An isoleucine sits in a strand near the N-terminus of our target, a nonpolar side chain with a lysine two places before it and a glutamate two places after. The protein is TsaE, a tRNA threonylcarbamoyladenosine biosynthesis protein from a Candidatus Saccharibacteria bacterium.

Here is the target sequence: MSTKMISEISSSSSDETEQLGEALGSRLKGGEIIELISDLGGGKTTLTRGISRGIGSNNHVSSPTFKICNVYEGKKLRIYHYDFYRLSEPGLIEHELQDAFADSEAVIVVEWPDIIENILLKERLTINIRNSGEQSRKIVYNYPASLSYLVE

And here is the 63-residue minibinder we started from: MLTKKQKEKLKEVLEELGIEFEELEEWEPLIVPSNSKILGALEDDKSGYIILIYEDDVSWIQR

Here is the predicted structure of the unmutated complex.
Amino acid sequence: MSTKMISEISSSSSDETEQLGEALGSRLKGGEIIELISDLGGGKTTLTRGISRGIGSNNHVSSPTFKICNVYEGKKLRIYHYDFYRLSEPGLIEHELQDAFADSEAVIVVEWPDIIENILLKERLTINIRNSGEQSRKIVYNYPASLSYLVE
Amino acid sequence: MLTKKQKEKLKEVLEELGIEFEELEEWEPLIVPSNSKILGALEDDKSGYIILIYEDDVSWIQR
Repeated sequence: MSTKMISEISSSSSDETEQLGEALGSRLKGGEIIELISDLGGGKTTLTRGISRGIGSNNHVSSPTFKICNVYEGKKLRIYHYDFYRLSEPGLIEHELQDAFADSEAVIVVEWPDIIENILLKERLTINIRNSGEQSRKIVYNYPASLSYLVE
Repeated sequence: MLTKKQKEKLKEVLEELGIEFEELEEWEPLIVPSNSKILGALEDDKSGYIILIYEDDVSWIQR
């Protein structure tokens, strides 16, 4: 049984949220799975933009709600940014996900992960983004101790 | 352990979630870092609900 941890940080602006993402991205080693959970417009894409910058990507970051997946290429790592908001089941993407899970240079960032819960690895970072004001957010990290390097 | 205010807020959260107080005995406590605003947390692995305990509040998230 892995030890599970939880921590919280506040953000007072979208710029600050993006900076938190950049710090997280700079700590990535490859092979990580990051789940992002919030309401629509809650800051998931802003955080992801930071993460993408943190791996050194110059790709444009946008919500992949209609495309299902965007890829951001960094110096050594690449981010597969999924959004399952419009799907009721994994369908044909299950094999793509399994391939991504096997790629040691891939980082998987998932929005709306409910439909893939059964195929997610247990060792993942879950980030809940909660409104605490107009541009203010509380960001709650839930993670196994093996991933503490991402949030410290 | 819990203050009176925390217990009142916890009862509100449990009612909102439809969870009996006795069910919490089976939930897993999560480790909280020093100096955190979160003072304690309980997780039900099956549902993904996490109850968050603060100094004067109790809230919840679902992972």

Every structure and binding outcome you will meet was computed, and none was measured.

That isoleucine is the target's Ile6. At the start, binder Leu30, Ala41 and Ile50 rested against it, while binder Glu43 and Asp45 formed salt bridges with target Lys4. A script chose the mutations, and each step was compared with the best sequence so far, the working design.

We began with Ile50Thr+Leu52Lys. Binder Ile50 lay against target Ile6 and Asn142, and Leu52 grazed Ile6. The predicted verdict was reduced binding. No reliable pose emerged, perhaps because polar side chains make poor neighbors for Ile6, though the two mutations cannot be separated.

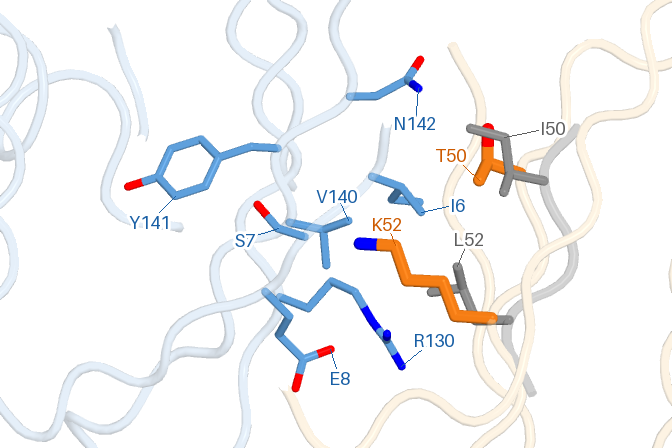
Ile50Thr+Leu52Lys is overlaid on the earlier pose near target Ile6 and Asn142, with old side chains gray, new ones orange and target residues blue. Each close-up shows one of several predicted models, with close polar atoms joined by dashes; a bond that most other predictions lack is treated as absent in the text.

Next came Ile38Arg, at a binder loop residue that leaned on target Glu8. Here is what it did in the model: it lowered affinity. Arginine beside glutamate sounds attractive, but the complex could not be placed with confidence. Compact nonpolar packing may matter more here than charge.

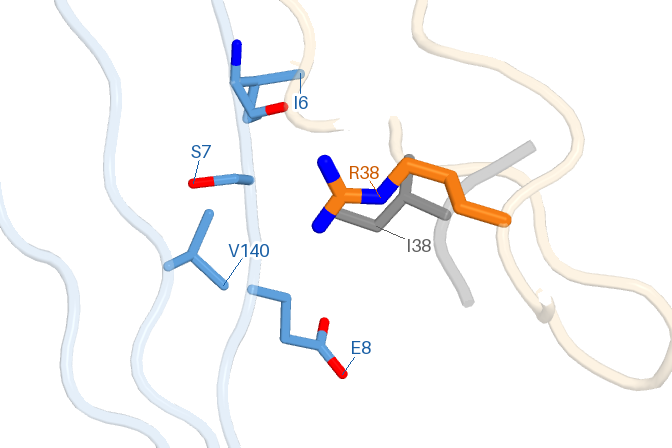
Ile38Arg is overlaid on the earlier pose beside target Ile6, Ser7 and Glu8.

Then we had Ile31Val+Pro33Gly. Binder Ile31 touched target Thr3 and Met5 and made backbone hydrogen bonds with Lys4 and Ile6, while Pro33 rested on target Ser7. The variant was predicted to be strongly affinity-enhancing, and became the working design. Val31 kept those contacts, Gly33 added a backbone hydrogen bond with target Ile6, and binder Ser36 now met target Ser7 and bonded to the Glu8 backbone. Glycine has the amide hydrogen that proline lacks, which plausibly extended the backbone pairing, although valine may have contributed.

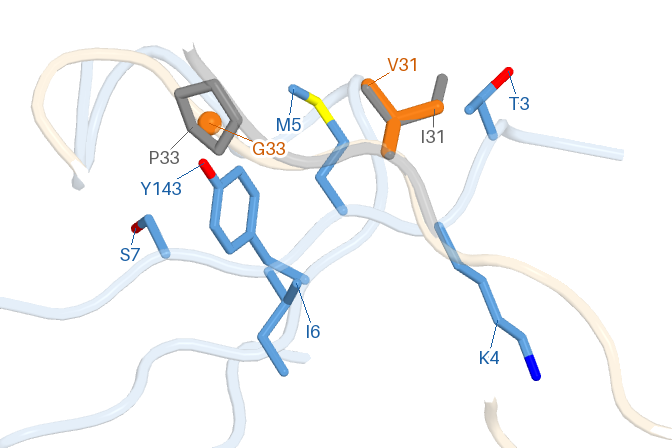
Ile31Val+Pro33Gly is shown along target Thr3 through Ser7.

Val31Glu+Gly33Pro changed the same two binder residues, both bonded to the target's backbone. The computed verdict was reduced binding. Glu31 kept valine's contacts, but Pro33 traded the hydrogen bond with target Ile6 for contact with Ser7. Binder Ser36 lost its hold, as did Asp45. This fits the amide argument, without clearing the glutamate.

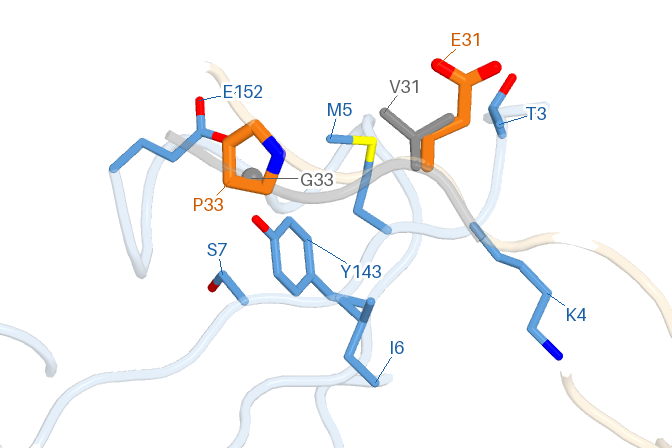
Val31Glu+Gly33Pro is shown along target Thr3 through Ser7.

In Leu30Val+Val32Trp, binder Leu30 had covered target Lys4 and Ile6, and Val32 had only brushed Ile6. The pair lowered predicted affinity sharply. The pose shifted: Val30 took up backbone bonding with target Ile6, Trp32 reached target Ile9, Val151 and Glu152, and binder Val31 lost its grip on target Thr3, Lys4 and Met5. The mutations seem to have pushed the loop out of register.

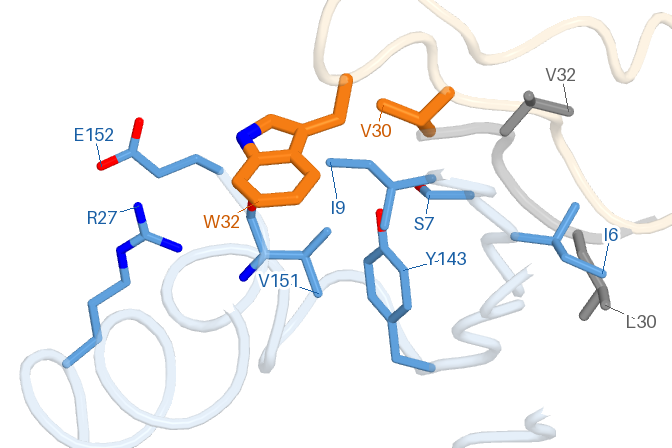
Leu30Val+Val32Trp is shown near target Ile6, Ile9, Val151 and Glu152, with the old binder overlaid on the new pose.

Lys37Pro replaced a binder loop residue that had no lasting contact with the target. This variant came out as affinity-enhancing in the prediction, and we carried it forward. Pro37 settled against target Glu8, and its ring may also have stiffened the loop.

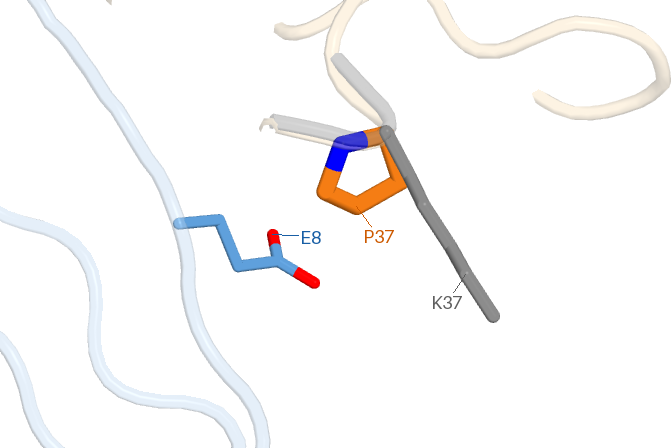
Lys37Pro is shown beside target Glu8.

Ile61Val took us to the binder's third strand, where Ile61 lay across target Asn128, Arg130 and Val140. The modelled verdict was essentially unchanged binding, so isoleucine stayed. Valine lost Val140 but held the other two, while binder Ile50 and Leu52 picked up contacts with target Asn142 and Ile6. One carbon fewer was apparently tolerable.

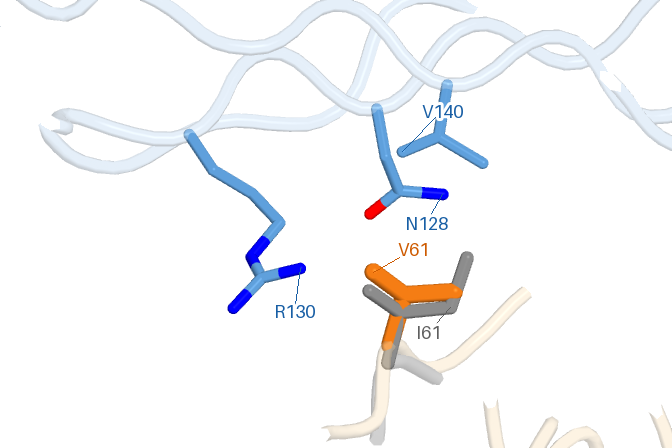
Ile61Val is shown against target Asn128, Arg130 and Val140.

Gly33Ala+Ile61Thr altered both the binder glycine bonded to target Ile6 and the isoleucine on that three-residue patch. Here is what the pair did: it lowered computed affinity. Ala33 kept the backbone bond, and Thr61 hydrogen-bonded to target Asn128 and Arg130 but left Val140. Either the added methyl at 33 or the polarity at 61 could have been the cost.

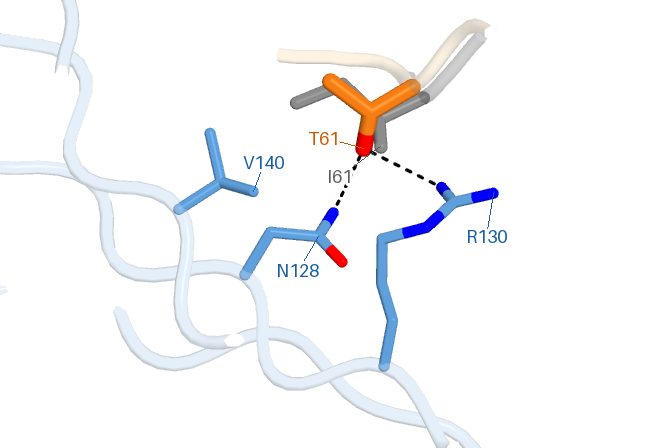
Ile61Thr is shown against target Asn128, Arg130 and Val140.

Ile61Asp changed that binder isoleucine alone, over target Asn128, Arg130 and Val140. The variant was predicted to be strongly affinity-lowering, with no dependable pose. Despite the nearby arginine, a short charged side chain probably could not replace the nonpolar packing, and aspartate also sits poorly in strands.

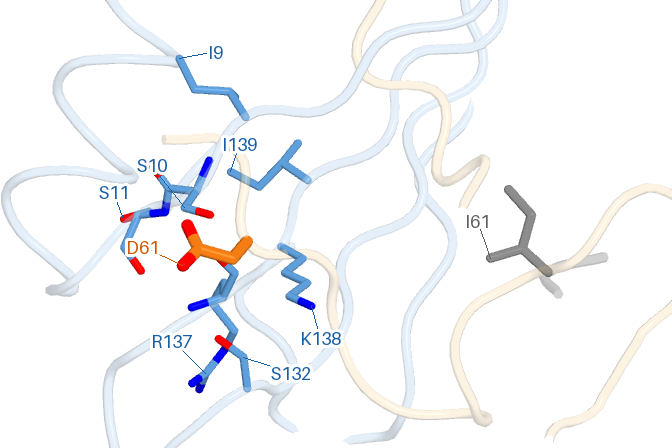
Ile61Asp is overlaid on the earlier pose, with target Ile9, Ser10, Ser11 and Arg137 among the residues drawn.

Ile61Leu put an isomer on the same patch. The predicted verdict was greatly reduced binding, and the model found no convincing complex. Isoleucine and valine branch at the beta carbon, which suits a strand, whereas leucine branches farther out. Shape may therefore matter, though the size of the loss is unexplained.

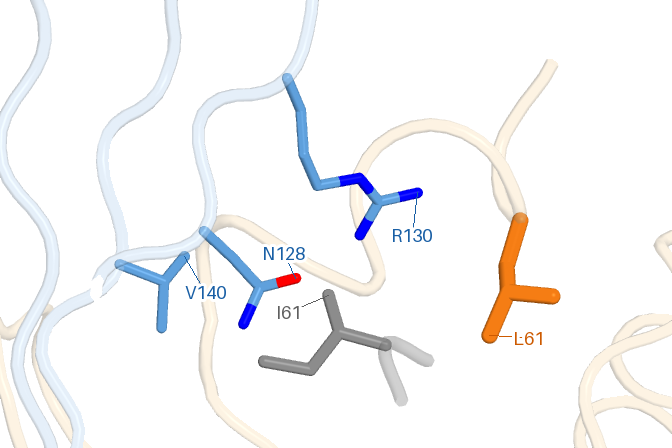
Ile61Leu is overlaid on the earlier pose by target Asn128, Arg130 and Val140.

Leu52Trp+Ile61Glu changed Ile61 again, along with binder Leu52, which skimmed target Ile6, Arg130 and Val140. Together they cut expected affinity steeply, leaving no trustworthy pose. Crowding at 52, charge at 61, or both could have been responsible.

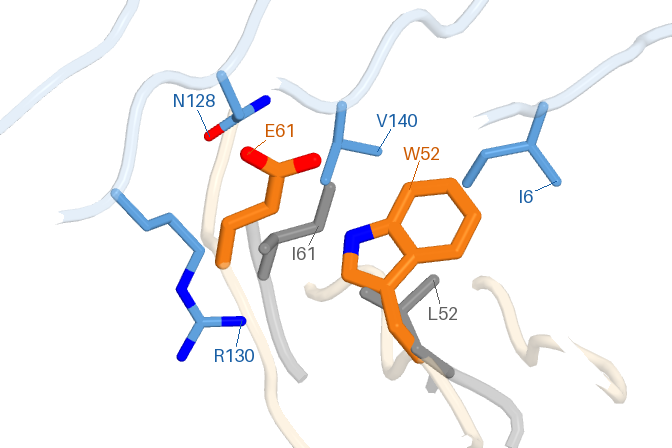
Leu52Trp+Ile61Glu is overlaid on the earlier pose near target Ile6, Asn128, Arg130 and Val140.

In Val31Ser+Ile61Trp, binder Val31 had rested on target Thr3 and Met5, and Ile61 on its usual patch. The variant was modelled as affinity-lowering. Ser31 kept the backbone bonds and Met5 but lost Thr3. Trp61 spread over target Thr126, Asn128, Val140 and Asn142, abandoning Arg130. Either lost contact might account for the decline.

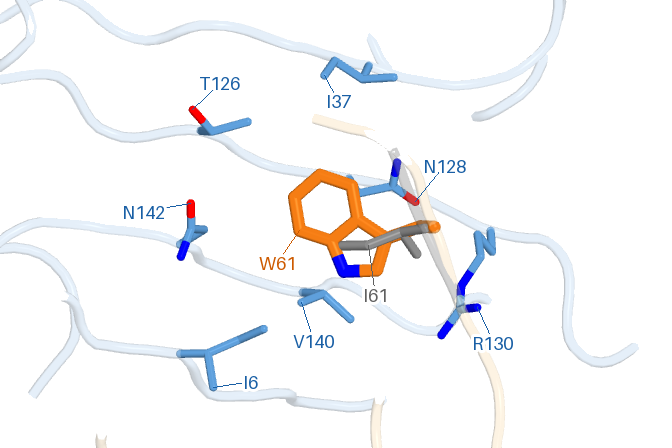
Ile61Trp is shown among target Thr126, Asn128, Arg130, Val140 and Asn142.

Ser34Asn concerned a binder loop residue in glancing contact with target Glu152. The computed verdict was much the same binding, and we kept serine. Asn34 found no stable partner, suggesting that this position contributes little.

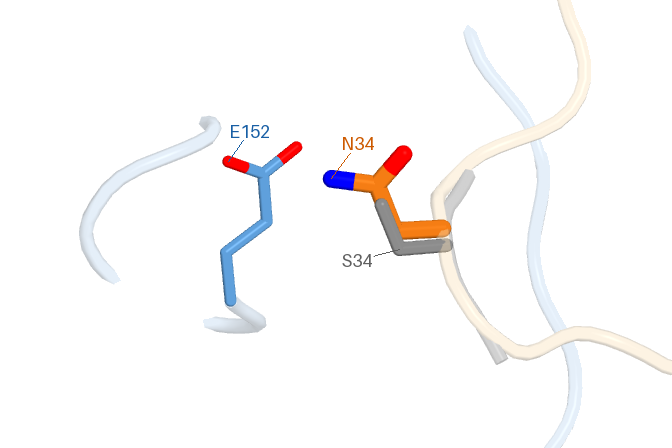
Ser34Asn is shown near target Glu152.

Ile50Val+Leu52Met returned to the binder's second strand, where Ile50 pressed on target Ile6 and Leu52 only grazed it. Here is what the pair did: it raised predicted affinity, giving a new working design. Met52 now lay against Ile6 while Val50 drew back. Binder Glu28 gained a salt bridge with target Lys4, and binder Arg63 met target Asn142. Flexible methionine may have fitted better beside a smaller neighbor, but neither mutation was tested alone.

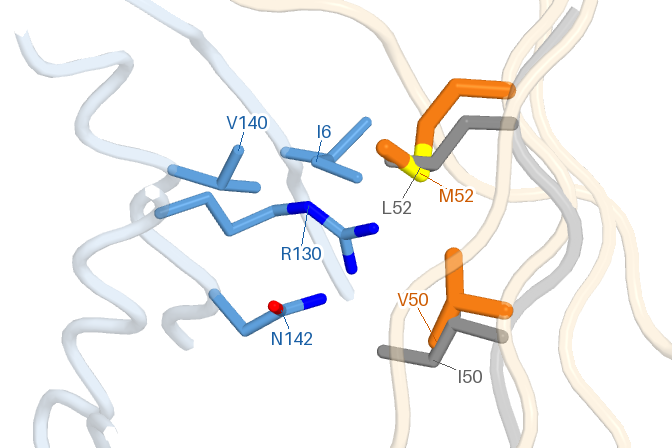
Ile50Val+Leu52Met is shown around target Ile6, Arg130, Val140 and Asn142.

Ser59Asp changed a third-strand binder residue that had hydrogen-bonded to target Arg130 at the start but by now had no consistent contact. The variant was computed to be strongly affinity-lowering, and its pose was uncertain. The contacts do not explain this, though aspartate may have unsettled the strand.

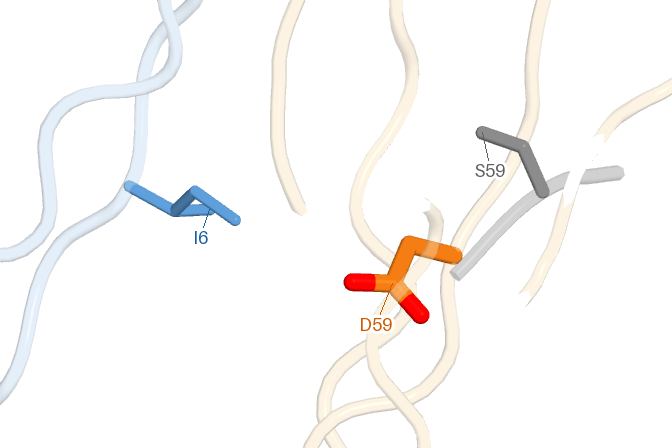
Ser59Asp is overlaid on the earlier pose, with target Ile6 drawn.

Ile61Val then came up in the new background, with binder Ile61 still on target Asn128, Arg130 and Val140. The predicted verdict was about the same binding, so isoleucine remained. Valine again gave up Val140, while binder Ser59 regained its hydrogen bond to Arg130, perhaps compensating.

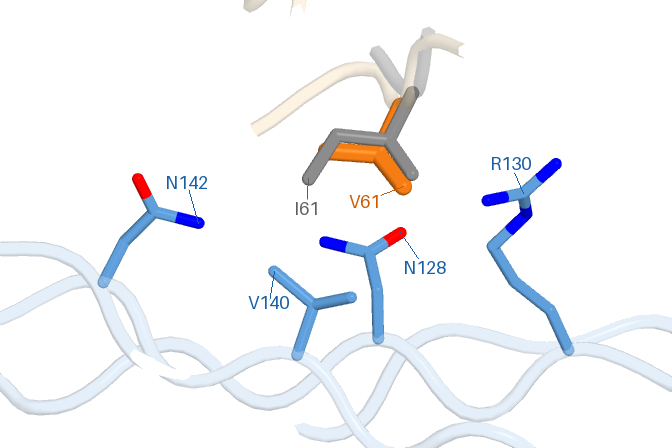
Ile61Val is shown against target Asn128, Arg130, Val140 and Asn142.

Gly33Pro+Pro37Lys restored two original binder residues, replacing the glycine bonded to target Ile6 and the proline resting on target Glu8. This lowered modelled affinity a great deal, and no credible pose remained. Losing both contacts is a plausible cause but an incomplete one, since the starting design had a pose with these same residues.

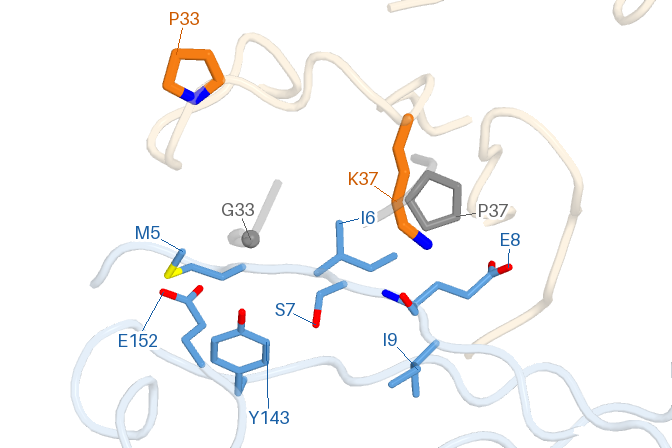
Gly33Pro+Pro37Lys is overlaid on the earlier pose along target Met5 through Ile9.

The best design overall therefore carried Ile31Val+Pro33Gly+Lys37Pro+Ile50Val+Leu52Met. It was predicted to bind far better than the start, with a confidently modelled interface.

Here is its sequence: MLTKKQKEKLKEVLEELGIEFEELEEWEPLVVGSNSPILGALEDDKSGYVIMIYEDDVSWIQR

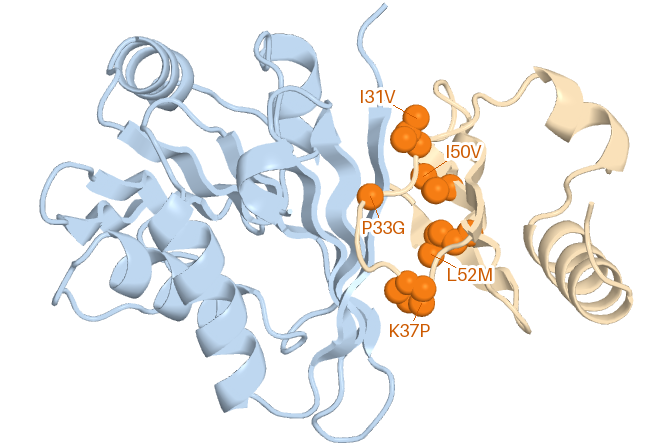
The final complex is shown with the target pale blue, the binder pale orange and side chains that differ from the start as orange spheres.

So what does this target want? The predictions favored backbone pairing with its Lys4 and Ile6, supplied by binder Val31 and Gly33. They favored nonpolar cover for target Ile6, from binder Leu30, Ile38, Ala41 and Met52. Acidic binder residues at 28, 43 and 45 met target Lys4, although they were never varied. Around target Glu8, the preferred design offered packing from Pro37 and Ile38 and hydrogen bonds from Ser36 and Tyr54. Over target Asn128 and Arg130, binder position 61 did best with a nonpolar, beta-branched side chain, isoleucine or valine.

The predictions disfavored arginine at binder position 38, aspartate at 59 or 61, and leucine at 61, so an opposite charge nearby was no guarantee of a gain. With less certainty, because these came in pairs, they also argued against proline at 33, polar residues at 50 and 52, and tryptophan at 32, 52 or 61.